# Side-chain changes in a nanobody directed at a bacterial monooxygenase

The site on this bacterial antibiotic biosynthesis monooxygenase posed a mixed chemical problem. A helix bearing both acidic and basic side chains ran into a glycine-containing loop, while a second helix offered leucine and valine. A binder had to accommodate charge, backbone polar groups and a hydrophobic patch within one footprint.

Target sequence: MHAIYFRWKVASGHEQDFERAWQELTELIRAERGGLGSRLHRCADGHYFAYAQWPSELVWAVQPEPTARMAELRNQMRACAELVDGPLRGDVVADLLVSATPE

Starting nanobody (VHH) sequence: QVQLQESGGGLVQSGGSLRLSCAASRNIFDFYLMGWYRQAPGNQRELVASIQLNGRTYYVDSVKGRFTISRDIAENTVYLQMNSLNPEDTAVYYCKGRLIEDKKLYEYWGKGTQVTVSS

In silico complex, binder last:
């Protein structure tokens, strides 16, 4: 399993638009590209970071061009925010995460 | 030479059900992602449902609760059970599979099967 980290600076007043675009894009990546999901985190001072998972580095690396909708959602995010860090990537060598919600 | 072959399409009245099948020429668990897409005349091909290797599914909102994607390892087949069909579901339905082999991504499509829902 391969993990990826991104960090954005989101323009004041654009947080909801950024979050909505990020959420829809993430659902499409899971559904059409085989991503294993992501978690978005709001920080102080308008920063956000996300942790994303993929089956392998190779699956992530060989993705084809985005669909028109994916490209539009990326443009919507770029209109709200600046990517300030990432991608930082690594293979998972130990996984001790637990769900906060009982199954 | 991977091949995907759809079957089970046809004409059905509104409110009816169909089950589409996608038979694969290699083990369906070699695909890290499989899915069903549909294309109505004059429209772009759109996602309907997908299933990841770990069994996690996704459905577009317009089919949630009515359609179910599943796999049968013994039949080496991916299914789309379509219930409560309406005329808006009329389209050609395509099976898609993605796998990685020799560090390359391969995407395969079936030829499609017609689904027609009459009012």

All structures and outcomes described here were computed rather than measured. Residues are numbered sequentially along each chain, not by an antibody scheme. Each candidate was made from the current lead, initially the starting nanobody, and compared with it.

## 1. Leu33→Glu

Leu33, in the binder's CDR1 loop, rested against target Glu32 and Arg33. In the computational screen, Leu33→Glu was predicted to weaken binding greatly. No reliable pose emerged, but a carboxylate here may have been repelled by target Glu32.

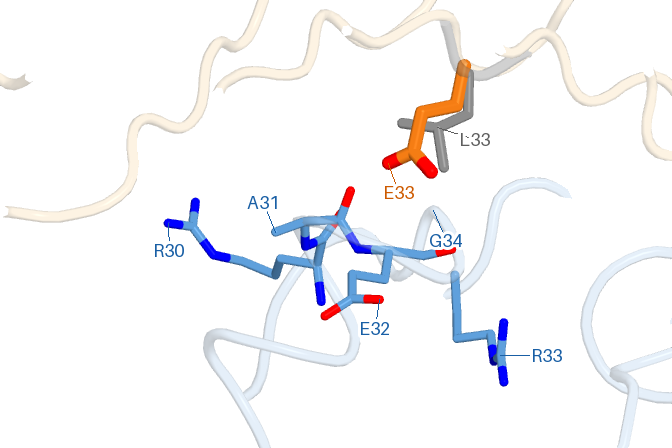
Leu33→Glu overlaid on the earlier pose, with the old side chain gray, the new one orange and target Arg30 through Gly34 blue. Each close-up shows one of several predicted models, with close polar atoms joined by dashes; the description keeps to bonds found in a majority of the models.

## 2. Tyr32→Lys

Tyr32 in CDR1 packed against target Gly34 and Val59. With lysine in its place, the binder's predicted hold was far looser. The complex could not be modelled confidently, although a flexible, charged chain would plausibly cover this uncharged surface less well than a ring.

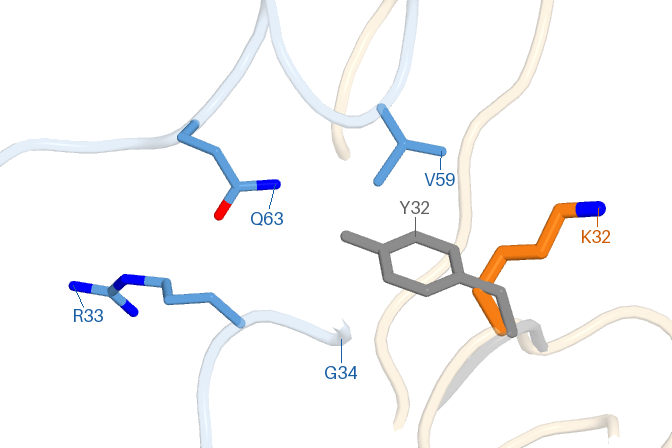
Tyr32→Lys overlaid on the earlier pose, with target Arg33, Gly34, Val59 and Gln63.

## 3. Leu33→Gln and Lys96→Arg

Binder Leu33 lay against target Glu32 and Arg33, while Lys96 in CDR3 only grazed that glutamate. Against the current lead, the candidate with Leu33→Gln and Lys96→Arg was predicted to bind far worse. Its placement was uncertain. Loss of leucine's nonpolar packing was a possible cause, but the two changes were not separated.

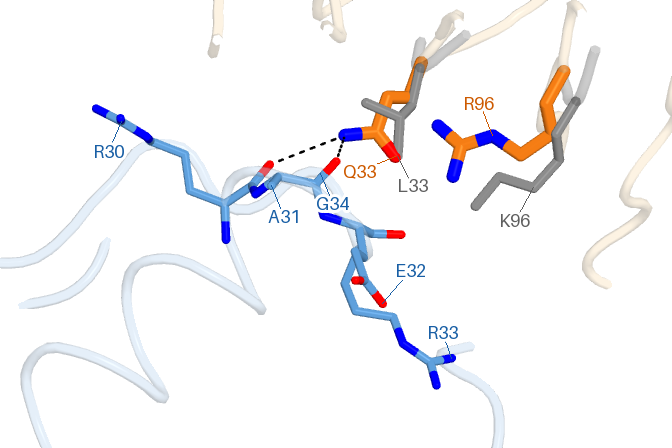
Leu33→Gln and Lys96→Arg beside target Arg30 through Gly34.

## 4. Leu33→Tyr and Ser50→Phe

Ser50 in CDR2 hydrogen-bonded to the backbone of target Ala31, next to the residues covered by binder Leu33. Under Leu33→Tyr and Ser50→Phe, modelled binding was much worse. No dependable pose was found. Phenylalanine lacked serine's hydroxyl, and two added rings may have crowded the target helix.

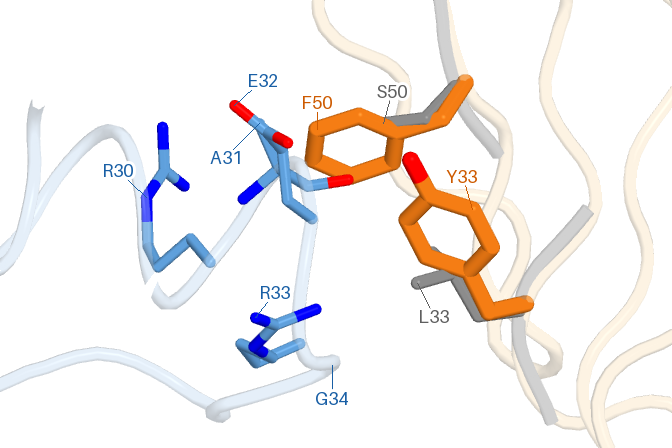
Leu33→Tyr and Ser50→Phe overlaid on the earlier pose, with target Arg30 through Gly34.

## 5. Tyr32→Leu and Asn54→Met

Binder Tyr32 covered target Gly34 and Val59, and Asn54 in CDR2 brushed target Leu36. With Tyr32→Leu and Asn54→Met, the nanobody ended up with weaker predicted binding. The contacts remained unresolved. A branched chain may have substituted poorly for the flat ring, though methionine could also have contributed.

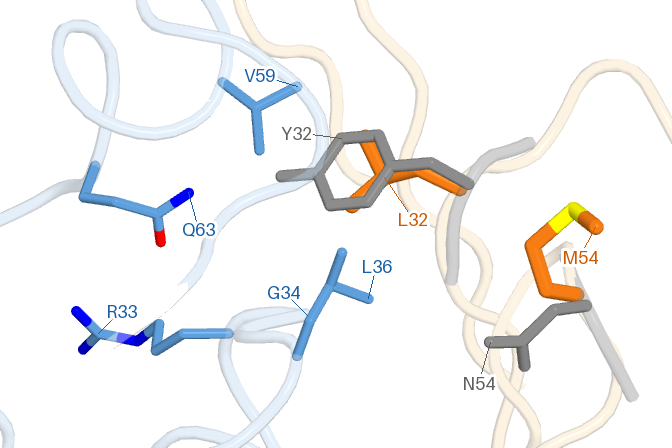
Tyr32→Leu and Asn54→Met with target Arg33, Gly34, Leu36, Val59 and Gln63.

## 6. Tyr32→Glu and Lys103→Tyr

Lys103 in CDR3 leaned on target Leu58, and binder Tyr32 on target Gly34 and Val59. Computed affinity following Tyr32→Glu and Lys103→Tyr turned out lower. Without a trustworthy pose, the cost of burying a charge at binder position 32 was only a possible explanation.

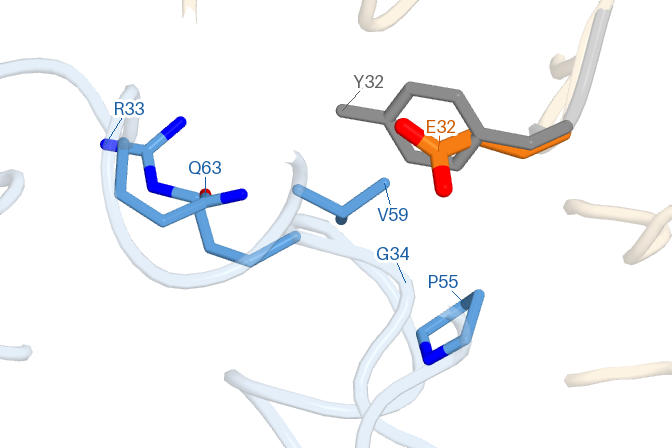
Tyr32→Glu overlaid on the earlier pose, with target Arg33, Gly34, Pro55, Val59 and Gln63.

## 7. Tyr58→Phe and Lys103→Glu

Tyr58 in CDR2 contacted target Ala31, while binder Lys103 contacted target Leu58. The screen predicted that Tyr58→Phe with Lys103→Glu would weaken binding. The candidate could not be placed reliably. Glutamate offered a shorter hydrocarbon stretch than lysine and reversed the charge, but its effect could not be distinguished from that of the lost hydroxyl.

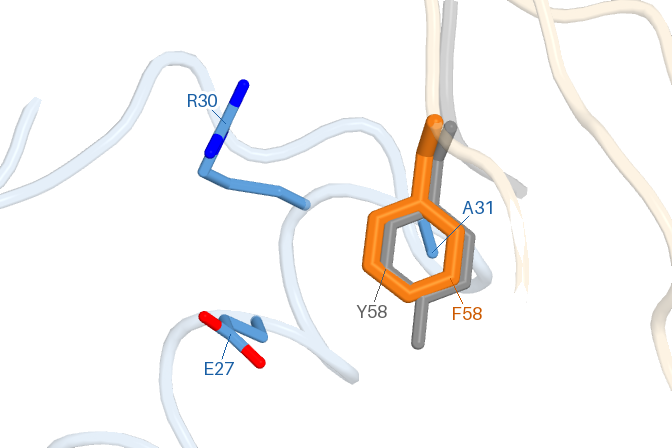
Tyr58→Phe with target Glu27, Arg30 and Ala31.

## 8. Tyr32→Asp and Tyr58→Leu

Binder Tyr32 met target Gly34 and Val59, and binder Tyr58 met target Ala31. The predicted effect of Tyr32→Asp with Tyr58→Leu was a looser hold. No clear binding geometry resulted, and the loss of either ring might have reduced packing. The starting nanobody remained the current lead.

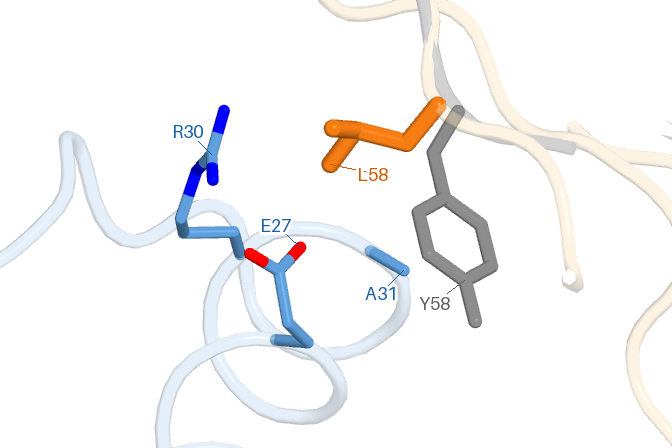
Tyr58→Leu with target Glu27, Arg30 and Ala31.

## 9. Arg56→Leu

Arg56 in CDR2 made only glancing contact with target Arg30. When Arg56→Leu was compared with the current lead, its modelled binding was judged better.

Leu56 packed against target Arg30. Elsewhere, binder Tyr32 gained a hydrogen bond to target Gln63 and lost its packing with Gly34, while binder Arg98 lost its packing with target Pro64. Leucine probably suited the hydrocarbon portion of the target arginine, and it also removed a nearby like charge. The change was carried forward.

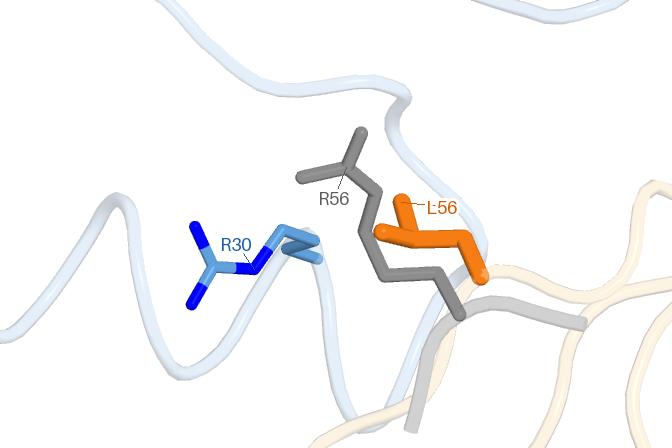
Arg56→Leu beside target Arg30.

## 10. Arg98→Thr and Lys103→Tyr

Arg98 in CDR3 held its positive charge near target Arg33, and binder Lys103 lay against target Leu58. Under Arg98→Thr and Lys103→Tyr, predicted binding was better.

Thr98 made no persistent contact, while Tyr103 still packed against target Leu58. Binder Tyr32 gained a hydrogen bond to the backbone of target Arg33, and binder Leu105 gained contact with target Gln63. Relief of repulsion between the arginines was a plausible reason, although neither change was tested alone. Both entered the current lead.

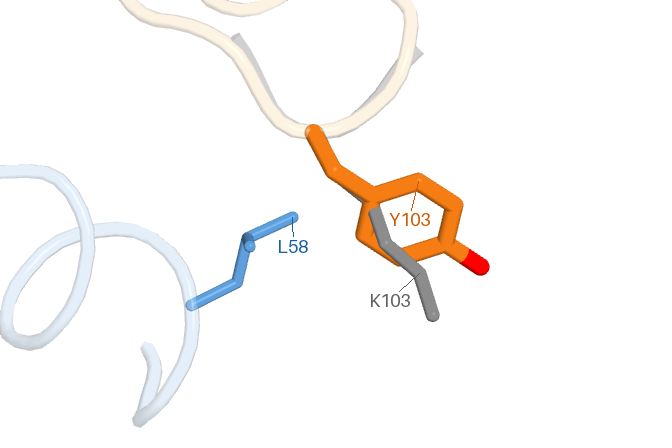
Lys103→Tyr beside target Leu58.

## 11. Gln52→Asn

Gln52 in CDR2 hydrogen-bonded to the target backbone at Arg30 and Gly35 and rested on Gly34. With Gln52→Asn, the nanobody was predicted to end up binding worse.

Asn52 merely skimmed target Leu36. Binder Leu33 gained contact with target Gly34, but the hydrogen bond from framework Tyr37 to target Glu32 disappeared, as did the packing of binder Leu56 against target Arg30. Shorter by one methylene, asparagine probably could not bring its amide within reach of the backbone.

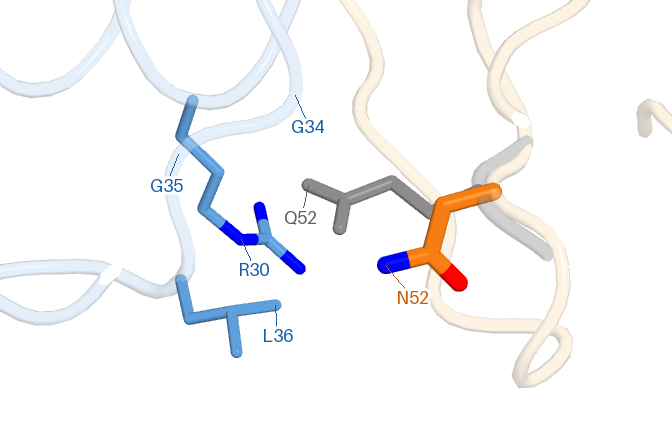
Gln52→Asn with target Arg30, Gly34, Gly35 and Leu36.

## 12. Tyr32→Phe

Binder Tyr32 now packed against target Val59 and hydrogen-bonded to target Gln63 and the Arg33 backbone. Predicted affinity following Tyr32→Phe turned out essentially unchanged.

Phe32 lost the hydrogen bonds but covered target Gly34 and Val59. This suggested that the ring mattered more than the hydroxyl, whose bonds may only have repaid the cost of leaving water. The current lead kept tyrosine.

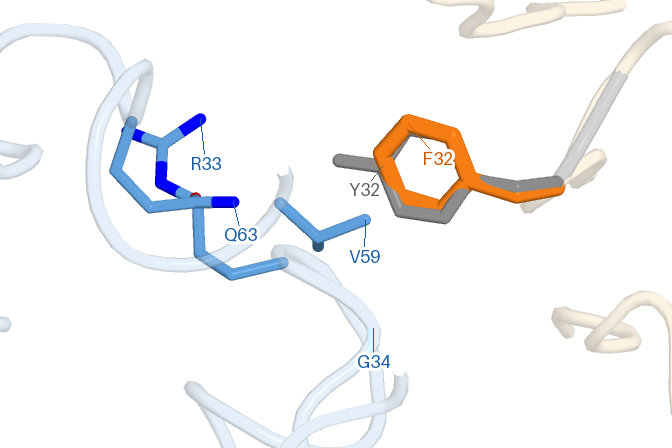
Tyr32→Phe with target Arg33, Gly34, Val59 and Gln63.

## 13. Tyr58→Phe and Tyr103→Lys

Binder Tyr58 sat against target Ala31, and binder Tyr103 against target Leu58. In the screen, Tyr58→Phe together with the reversion Tyr103→Lys was predicted to strengthen binding.

Both new residues kept the same partners, so the contacts did not explain the gain. Phe58 had also appeared in candidate 7, whose poorer result may therefore have reflected Glu103 or the earlier background. Both changes were carried forward, alongside Leu56 and Thr98.

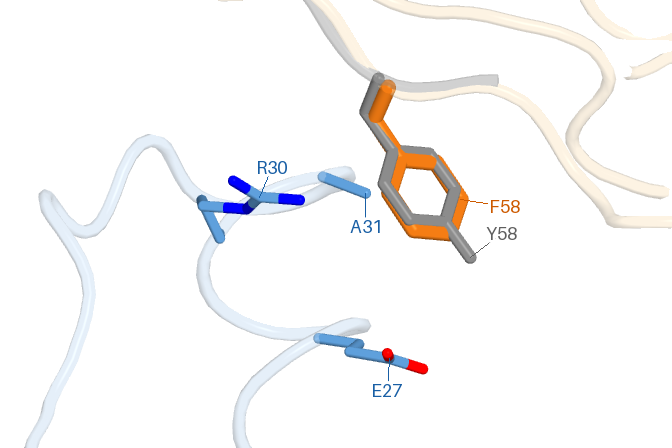
Tyr58→Phe beside target Glu27, Arg30 and Ala31.

## 14. Tyr32→Trp and Gln52→Thr

Binder Tyr32 linked target Arg33, Val59 and Gln63, while binder Gln52 bridged the target backbone at Arg30 and Gly35 and touched Gly34. The modelled effect of Tyr32→Trp with Gln52→Thr was a much looser hold.

Trp32 kept the backbone bond to target Arg33 and packed against Gly34, Pro55 and Val59, but lost the bond to Gln63. Thr52 touched target Arg30 and Gly34 without hydrogen bonding. Binder Leu33, Leu47 and Asn54 gained contacts with target Gly34, Ala31 and Leu36, respectively. However, binder Tyr37 and Leu47 released target Glu32, and binder Leu105 released Gln63. The added packing apparently failed to offset the lost bonds, though tryptophan's bulk may also have disturbed the fit.

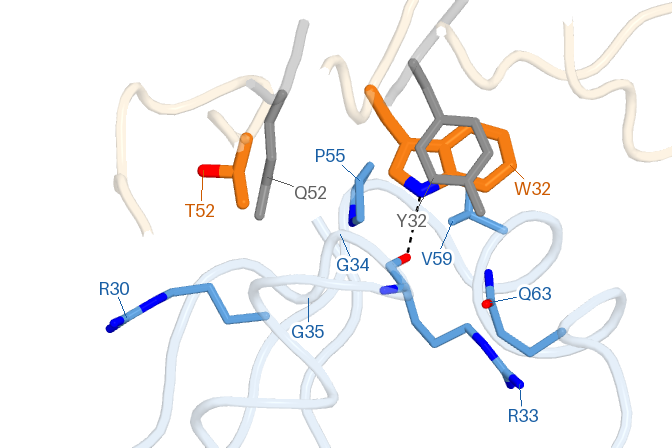
Tyr32→Trp and Gln52→Thr with target Arg30, Arg33, Gly34, Gly35, Pro55, Val59 and Gln63.

## 15. Ile100→Leu

Ile100 in CDR3 nestled against target Leu58, Val59 and Val62. Set against the current lead, the Ile100→Leu candidate was computed to bind worse.

Leu100 reached only target Leu58, and binder Tyr32 lost its backbone bond to target Arg33. Because the two side chains are isomers, shape was the likely cause, with isoleucine's branch nearer the backbone fitting the patch more fully.

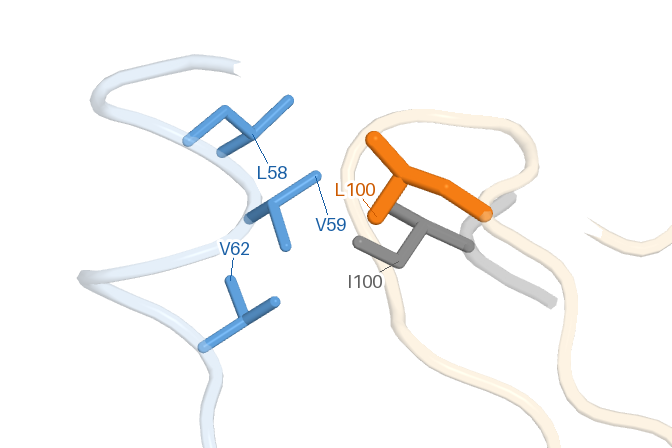
Ile100→Leu with target Leu58, Val59 and Val62.

## 16. Tyr32→Phe and Glu107→Gln

Binder Tyr32 engaged target Arg33, Val59 and Gln63, whereas Glu107 in CDR3 scarcely reached target Pro64. Under Tyr32→Phe and Glu107→Gln, predicted binding was about the same.

Phe32 again covered target Gly34 and Val59 without hydrogen bonds, and Gln107 stayed peripheral. Neither the hydroxyl nor this outlying charge appeared important, and neither change was retained.

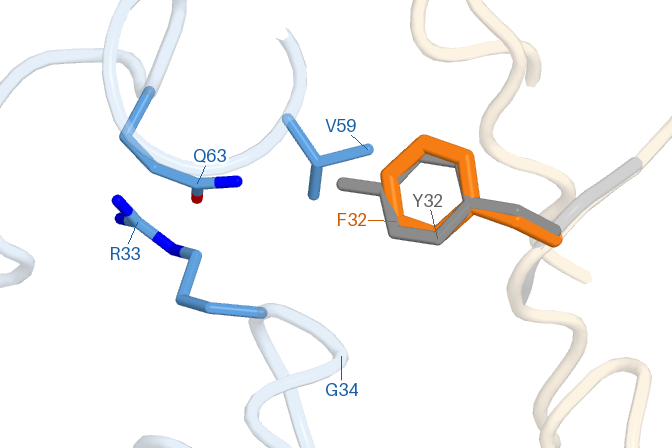
Tyr32→Phe beside target Arg33, Gly34, Val59 and Gln63.

## The resulting design and the target's preferences

Candidate 13 was the best overall, differing from the start by Arg56→Leu, Tyr58→Phe and Arg98→Thr. Its predicted binding was far better than that of the starting nanobody, with moderate confidence in the modelled interface.

Final sequence: QVQLQESGGGLVQSGGSLRLSCAASRNIFDFYLMGWYRQAPGNQRELVASIQLNGLTFYVDSVKGRFTISRDIAENTVYLQMNSLNPEDTAVYYCKGTLIEDKKLYEYWGKGTQVTVSS

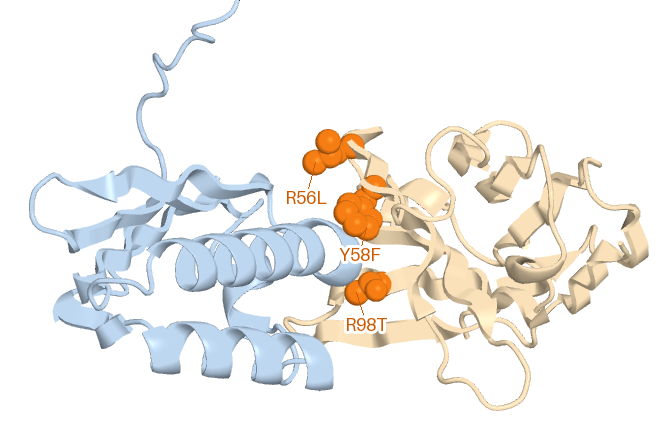
The final complex, with the target pale blue, the binder pale orange and the changed side chains Leu56, Phe58 and Thr98 as orange spheres.

Along the target's charged helix and adjoining loop, the predictions favored backbone hydrogen bonds surrounded by nonpolar packing. Binder Gln52 supplied an amide with sufficient reach, and Ser50 a small hydroxyl. Binder Leu33, Leu47, Leu56 and Phe58 covered target Arg30 through Arg33, while framework Tyr37 bonded to target Glu32.

At the hydrophobic helix, they favored tyrosine or phenylalanine at binder position 32 and isoleucine at 100, supported by Lys103 and Leu105. Tyrosine also packed at position 103.

The predictions argued against shortening binder Gln52 or shifting the branch of Ile100. They also disfavored candidates with nonaromatic residues at binder position 32 or polar or bulky residues at 33, although much of that evidence came from paired changes. Facing target Arg30 and Arg33, they favored uncharged side chains over arginine at binder position 56 and, less certainly, at 98.